Side-chain changes in a minibinder against a YCII-related domain-containing protein

The target is a YCII-related domain-containing protein from Actinomycetes.

Target sequence: MNKAIFIYDQQAVCGPSEEHRANAMQFRQALGLGVLGSLGASDLTAVPGAHQRGGLLFTARVLPMTTRGTRGTRPRNMGIMVSLTPADEIEIEAREIARGTEHAKIEGIGIEQLQRAALAIDYDGPEVLNPRYRTN

Starting binder sequence: MDFEKIDREYREGIKKVNSADFTDRQKEVIKSVLKFMKDAVKEGATLKELKDLKEFIKENPSKKIADMMIEYLDILIEIVERYDRENQ

Backbone model:
Amino acid sequence: MNKAIFIYDQQAVCGPSEEHRANAMQFRQALGLGVLGSLGASDLTAVPGAHQRGGLLFTARVLPMTTRGTRGTRPRNMGIMVSLTPADEIEIEAREIARGTEHAKIEGIGIEQLQRAALAIDYDGPEVLNPRYRTN
Amino acid sequence: MDFEKIDREYREGIKKVNSADFTDRQKEVIKSVLKFMKDAVKEGATLKELKDLKEFIKENPSKKIADMMIEYLDILIEIVERYDRENQ
């Protein structure tokens, strides 16, 4: 069961059309398994999205920044939603599954920025990929 | 799709990781990636997606860690290649 469905508006997550599913597949392909694996992604689901133009919803496990600007040590489960906007831009939103609280929202990006934007939700420093692959 | 082989080779990969000379954190990360790859194939990951993942993993600065992940991934690629060939 995709628990991320319960922390977003029903209009955004229920009843995807065929066009919505096609856009979700484009987002999945643009992210790629490397980025998705880095985020610990699961339960990938095609959705209408925040703007009813298609989206991809999935659960991720991330290490959020502390309030002191240092890397957190306890993984938290996030519901991540990637949405196509009316301006043909991409919007990515992360909410904590436990409480539905907003963790991050990144707007106005192009498809070429999607991988970097998604990885930025999990703190790994300015010049490295997600820490789950950094074990040196 | 040969789900039994996918699961069997996953369990063998986990055993190899547990017995290899990695730190506990390294073992945790590698096992998480193995599980992700297993689940992705069971959920319909394409051959292209798996090959792209392989190139992504090759960029890991630790060749020892990357090789452990790639060992199982190559098996998954063969399973998917065989499935695609048999279902053209």

All structures and binding outcomes described here come from computation, not from experiment.

Step 1. Two binder residues change: valine 29 to glutamine in helix 2, and isoleucine 65 to tyrosine in helix 4. Val29 rests against target Arg132, while Ile65 only grazes target Thr135. Predicted affinity stays about level, and the starting design remains the parent. Gln29 brushes target Pro131, Arg134 and Thr135, and Tyr65 finds no lasting partner, suggesting that neither position contributes much here.

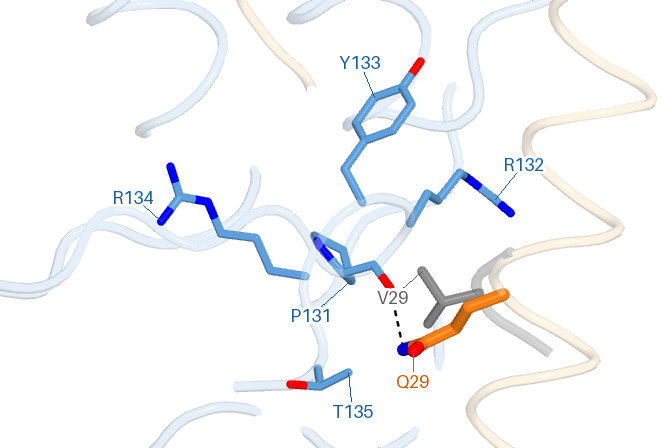
Valine 29 (gray) to glutamine (orange), with target residues Pro131 through Thr135 in blue. The close-ups each come from a single predicted structure, whose polar contacts are dashed; some don't hold up in repeat predictions, and the text doesn't count them.

Step 2. In binder helix 3, the change is glutamate 49 to phenylalanine. Glu49 forms a salt bridge with target Arg28 and lies against target Leu33. The variant comes out far behind in the prediction and is dropped. It cannot be placed reliably on the target. A ring could in principle cover leucine but cannot balance arginine's charge, so the lost salt bridge is a likely cause.

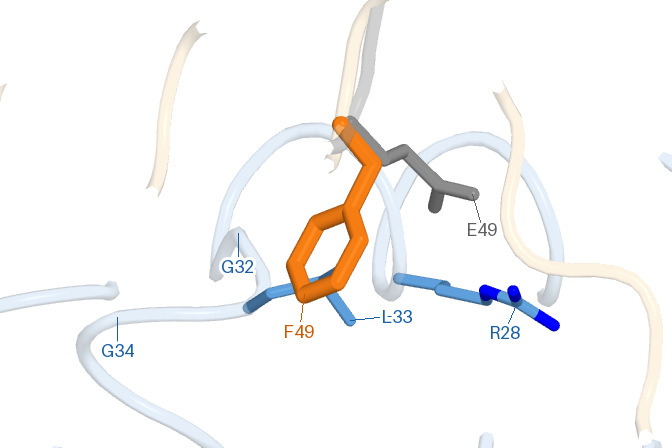
Glutamate 49 to phenylalanine, laid onto the parent's pose near target Arg28 and Leu33.

Step 3. The change is phenylalanine 36 to glutamine, in binder helix 2, where the ring sits against target Leu33, Leu36 and Gly37. This design is predicted to bind worse, so Phe36 stays. No dependable bound arrangement emerges. A polar amide is probably a poor substitute for a broad nonpolar ring on this leucine-rich stretch of target helix.

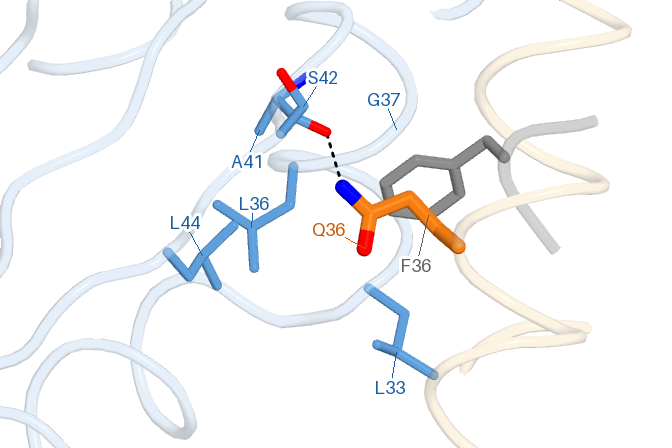
Phenylalanine 36 to glutamine, with target Leu33, Leu36, Gly37 and Ala41.

Step 4. Also in binder helix 2, valine 33 to asparagine replaces a residue with no persistent target contact. The prediction is essentially unchanged, and the parent is retained. The binder shifts, bringing Asn33 against target Tyr133 and its own Pro61 against target Arg134. These added contacts apparently offer no net benefit.

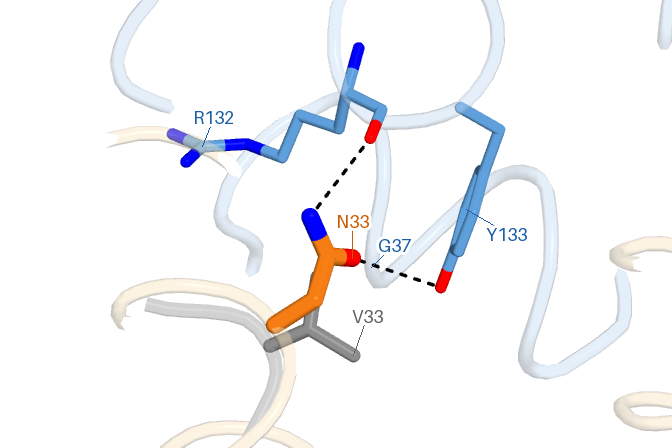
Valine 33 to asparagine, with target Gly37, Arg132 and Tyr133.

Step 5. This step combines leucine 53 to histidine in binder helix 3 with proline 61 to tyrosine in the following loop. Leu53 touches target Leu33, and Pro61 has no regular partner on the target. Predicted affinity increases, and the variant becomes the parent. In a shifted pose, His53 meets target Leu33 and Gly34, Tyr61 lies against target Pro131, and binder Phe36 reaches target Ala41. Aromatic rings often pair well with proline, which may help, but the effects of the two changes cannot be separated.

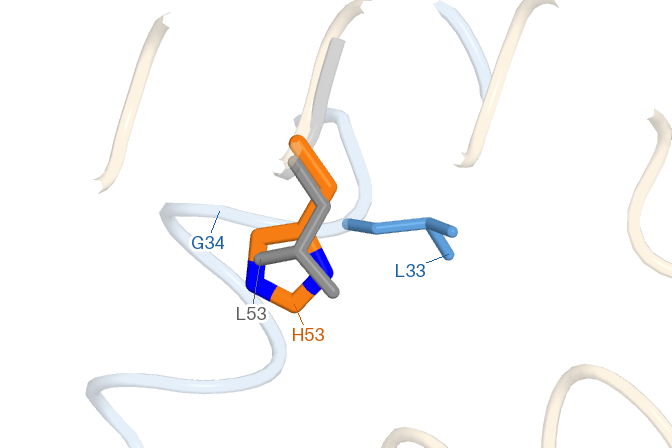
Leucine 53 to histidine, beside target Leu33 and Gly34.

Step 6. Binder helix 3 takes two changes, phenylalanine 56 to leucine and lysine 58 to asparagine. Phe56 covers target Gly34, Val35 and Pro131, whereas Lys58 makes no sustained contact. The variant is predicted to bind much worse, and neither change is kept. Its placement is uncertain. Leucine may be too small to span the target's helix and Pro131, although an effect of Asn58 cannot be excluded.

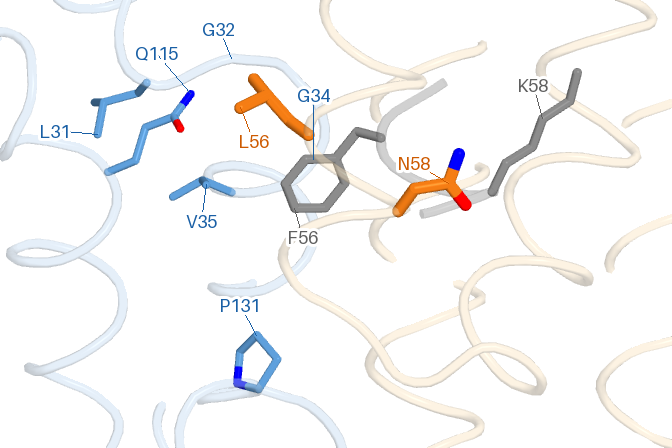
Phenylalanine 56 to leucine and lysine 58 to asparagine, with target Gly34, Val35 and Pro131.

Step 7. The change in binder helix 2 is phenylalanine 36 to isoleucine. In the parent, the ring contacts target Leu33, Leu36, Gly37 and Ala41. Predicted affinity decreases, and the parent stands. Ile36 keeps only target Leu36 and Ala41, while binder His53 loses target Gly34 and binder Phe56 loses target Val35. Taken with the glutamine result, this suggests that the site needs the ring's size and shape as well as its nonpolar character.

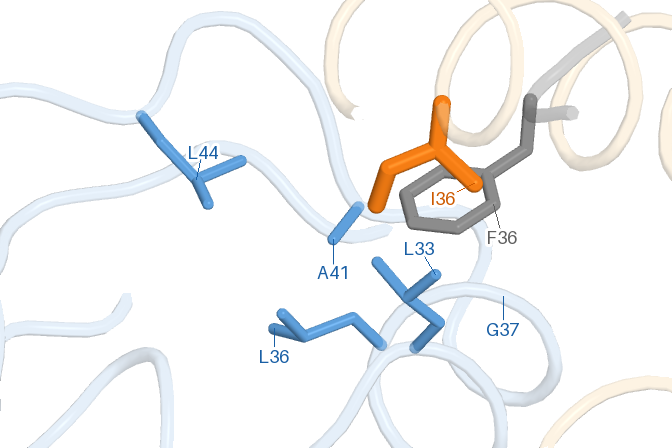
Phenylalanine 36 to isoleucine, among target Leu33, Leu36, Gly37 and Ala41.

Step 8. Glutamate 28 to lysine alters a residue of binder helix 2 that forms a salt bridge with target Arg61. The prediction puts this design far behind, so Glu28 is retained. The binder moves, and Lys28 has no stable contact with the target. Reversing the charge probably turns an attraction to Arg61 into a repulsion.

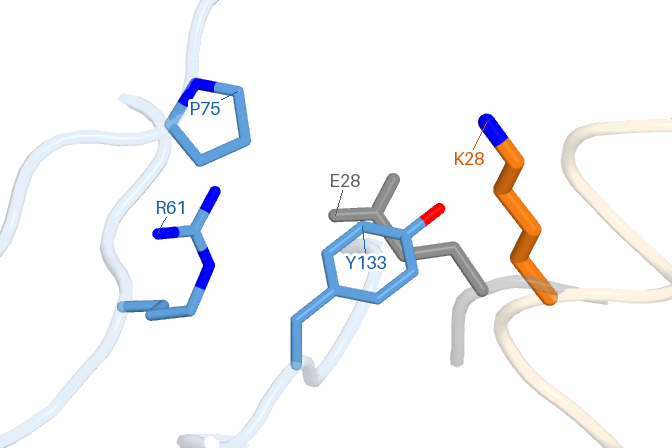
Glutamate 28 to lysine, with target Arg61, Pro75 and Tyr133.

Step 9. In binder helix 3, phenylalanine 56 to threonine replaces the ring that lies over target Gly34, Val35 and Pro131. Predicted affinity decreases sharply, and the change is discarded. The model gives no trustworthy pose. Because this change is made alone, it points directly to Phe56, and both threonine and the earlier leucine fit the inference that this patch needs a large, flat side chain.

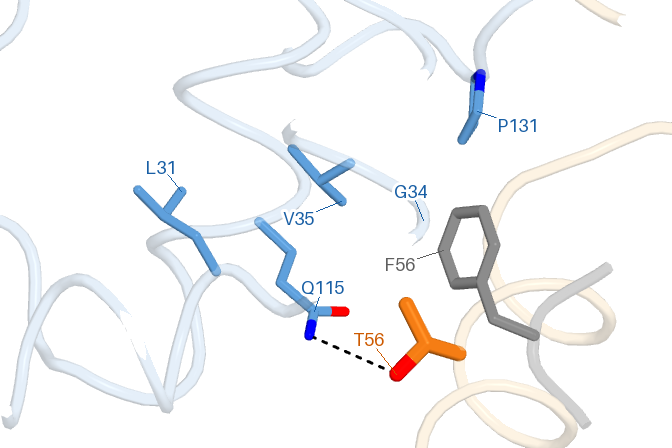
Phenylalanine 56 to threonine, with target Gly34, Val35 and Pro131.

Step 10. The change is glutamate 59 to leucine, in binder helix 3. Glu59 has no consistent contact with the target. The variant is predicted to bind far worse and is set aside. It has no well-defined position on the target, and the parent's contacts do not explain the loss.

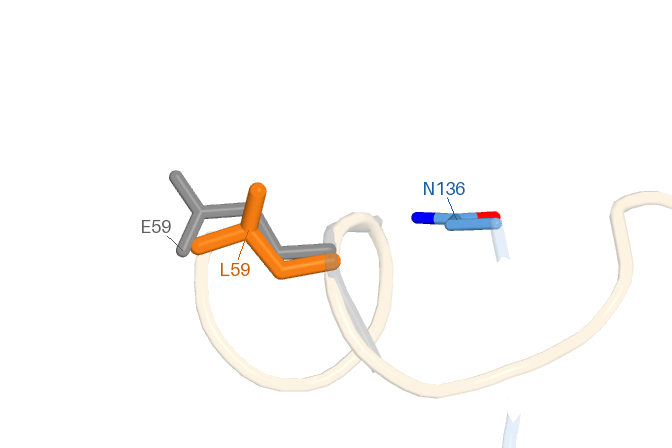
Glutamate 59 to leucine, laid onto the parent's pose near target Asn136.

Step 11. At the same binder position, glutamate 59 to phenylalanine again replaces an acid with no fixed target partner. This design comes out far behind in the prediction, leaving Glu59 in place. Once more there is no reliable pose. Both replacements are hydrophobic, so charge or polarity may matter here, though no contact demonstrates it.

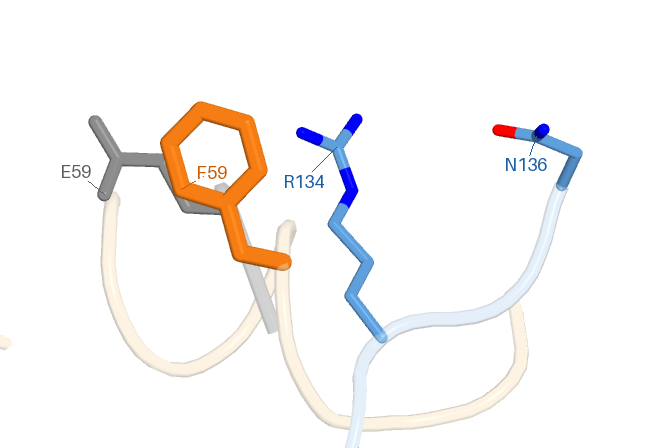
Glutamate 59 to phenylalanine, with target Arg134 and Asn136.

Step 12. At the end of binder helix 3, the change is asparagine 60 to serine. Asn60 leans on target Pro131. A large decrease in predicted affinity follows, and the parent is kept. The variant cannot be positioned with confidence. Serine may be too short to reach Pro131, or it may alter how the helix turns into the loop carrying binder Tyr61.

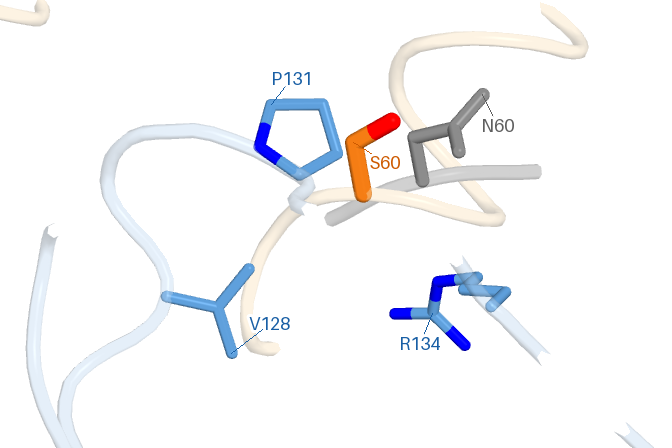
Asparagine 60 to serine, with target Val128, Pro131 and Arg134.

Step 13. In binder helix 2, the change is serine 32 to lysine. Ser32 makes glancing contact with target Gly40. The variant comes out far ahead in the prediction and becomes the parent. Lys32 forms a salt bridge with target Asp122, donates hydrogen bonds to the backbone of target Ser38 and Arg61, and runs along target Leu39 and Gly40. The pose shifts, so that binder Val29 meets target Val128 and binder Tyr61 meets target Val128 and Leu129. Lysine probably suits the site because its long hydrocarbon stem can lie along the surface while delivering a positive charge to a cluster of oxygen atoms.

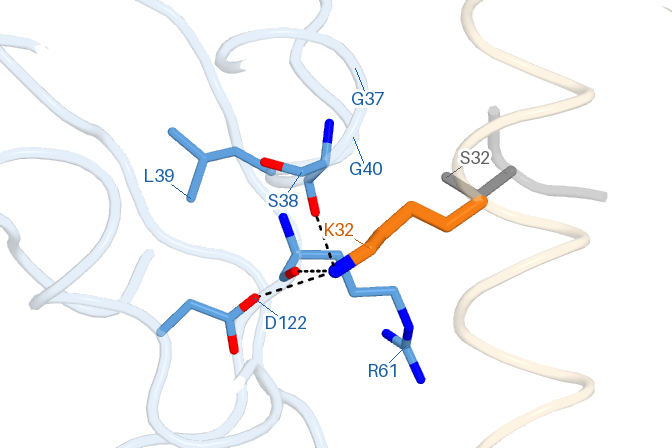
Serine 32 to lysine, with target Ser38, Leu39, Gly40, Arg61 and Asp122.

Step 14. Binder helix 2 receives arginine 25 to tyrosine together with valine 33 to serine. Arg25 lies against target Asp124 in a salt bridge, close to the like charge of target Arg71, and Val33 skims target Gly37 and Ser38. Predicted affinity decreases steeply, and both changes are dropped. In an altered pose, Tyr25 contacts target Glu127 and hydrogen-bonds to the backbone of target Val128, binder His53 bonds to the backbone of target Gly34, and Ser33 has no lasting contact. However, binder Glu28 loses its bridge to target Arg61, and binder Lys32 loses its hold on target Ser38 and Leu39. These losses probably outweigh the gains, but neither change can be blamed alone.

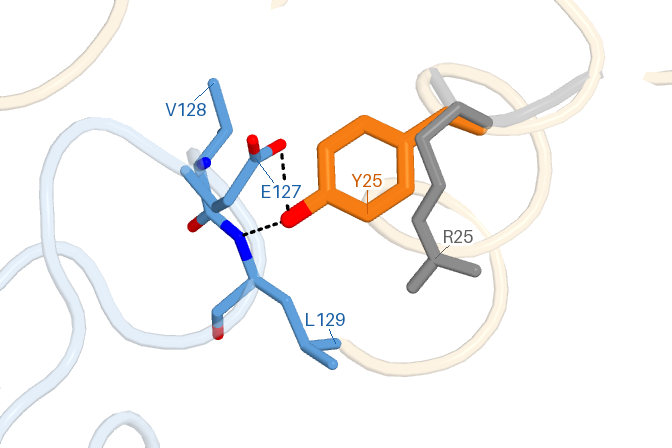
Arginine 25 to tyrosine, with the parent laid onto the new pose beside target Glu127, Val128 and Leu129.

Step 15. Arginine 82 to glutamate reverses a charge in binder helix 4, at a position with no regular target contact. The design is predicted to bind about as well as the parent, which is retained. Glu82 also stays clear of the target, while binder Val29 and Tyr61 lose touch with target Val128. Neither this distant charge nor those contacts seem important.

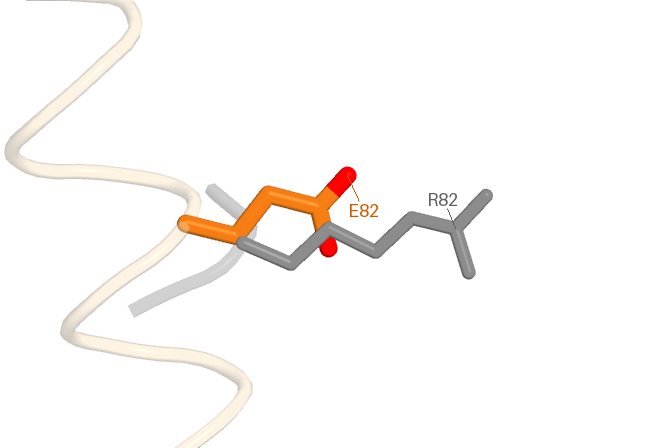
Arginine 82 to glutamate, with no target residue near enough to be drawn.

Step 16. In binder helix 3, the change is histidine 53 to methionine. His53 sits against target Leu33 and Gly34. The variant is predicted to bind better and is carried forward. Met53 touches only target Leu33, while binder Phe56 and Asn60 settle back against target Pro131 and binder Tyr61 leaves target Val128. A flexible, nonpolar side chain may fit Leu33 while letting the rest of the helix seat more closely.

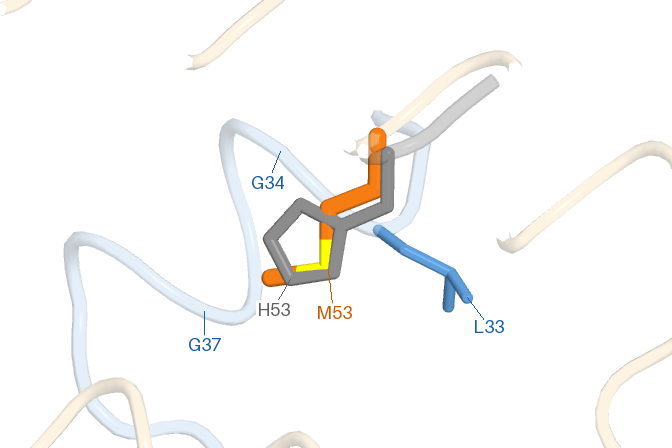
Histidine 53 to methionine, with target Leu33, Gly34 and Gly37.

The design from step 16 is the best overall and is predicted to bind far better than the start. It carries serine 32 to lysine, leucine 53 to methionine (by way of histidine) and proline 61 to tyrosine, and its interface is modelled with confidence.

Final binder sequence: MDFEKIDREYREGIKKVNSADFTDRQKEVIKKVLKFMKDAVKEGATLKELKDMKEFIKENYSKKIADMMIEYLDILIEIVERYDRENQ

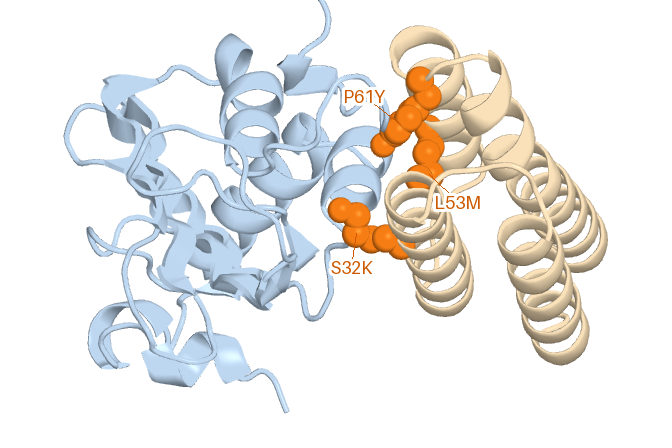
The final complex, with the target in pale blue, the binder in pale orange and the side chains that differ from the start as orange spheres.

The predictions favor a binder that covers the target's helical stretch from Leu33 to Gly37 with large nonpolar side chains. Phenylalanine is preferred at binder positions 36 and 56, and methionine is preferred to histidine at 53. Binder Phe56, Asn60 and Tyr61 gather around target Pro131. Tyr61 also hydrogen-bonds to target Ser38 in the final model, although its contribution is never tested alone.

Around this patch, the predictions favor complementary charges. The clearest gain comes from lysine at binder position 32, which reaches target Asp122 and nearby backbone oxygens. Glutamates at binder positions 28 and 49 pair with target Arg61 and Arg28, respectively.

The predictions argue against smaller side chains at binder positions 36, 56 and 60, against giving up either paired glutamate, and against changing binder Arg25 and Val33 together to tyrosine and serine. They also disfavor hydrophobic replacements for binder Glu59, even though its only contact in the final model is a backbone hydrogen bond with target Arg134.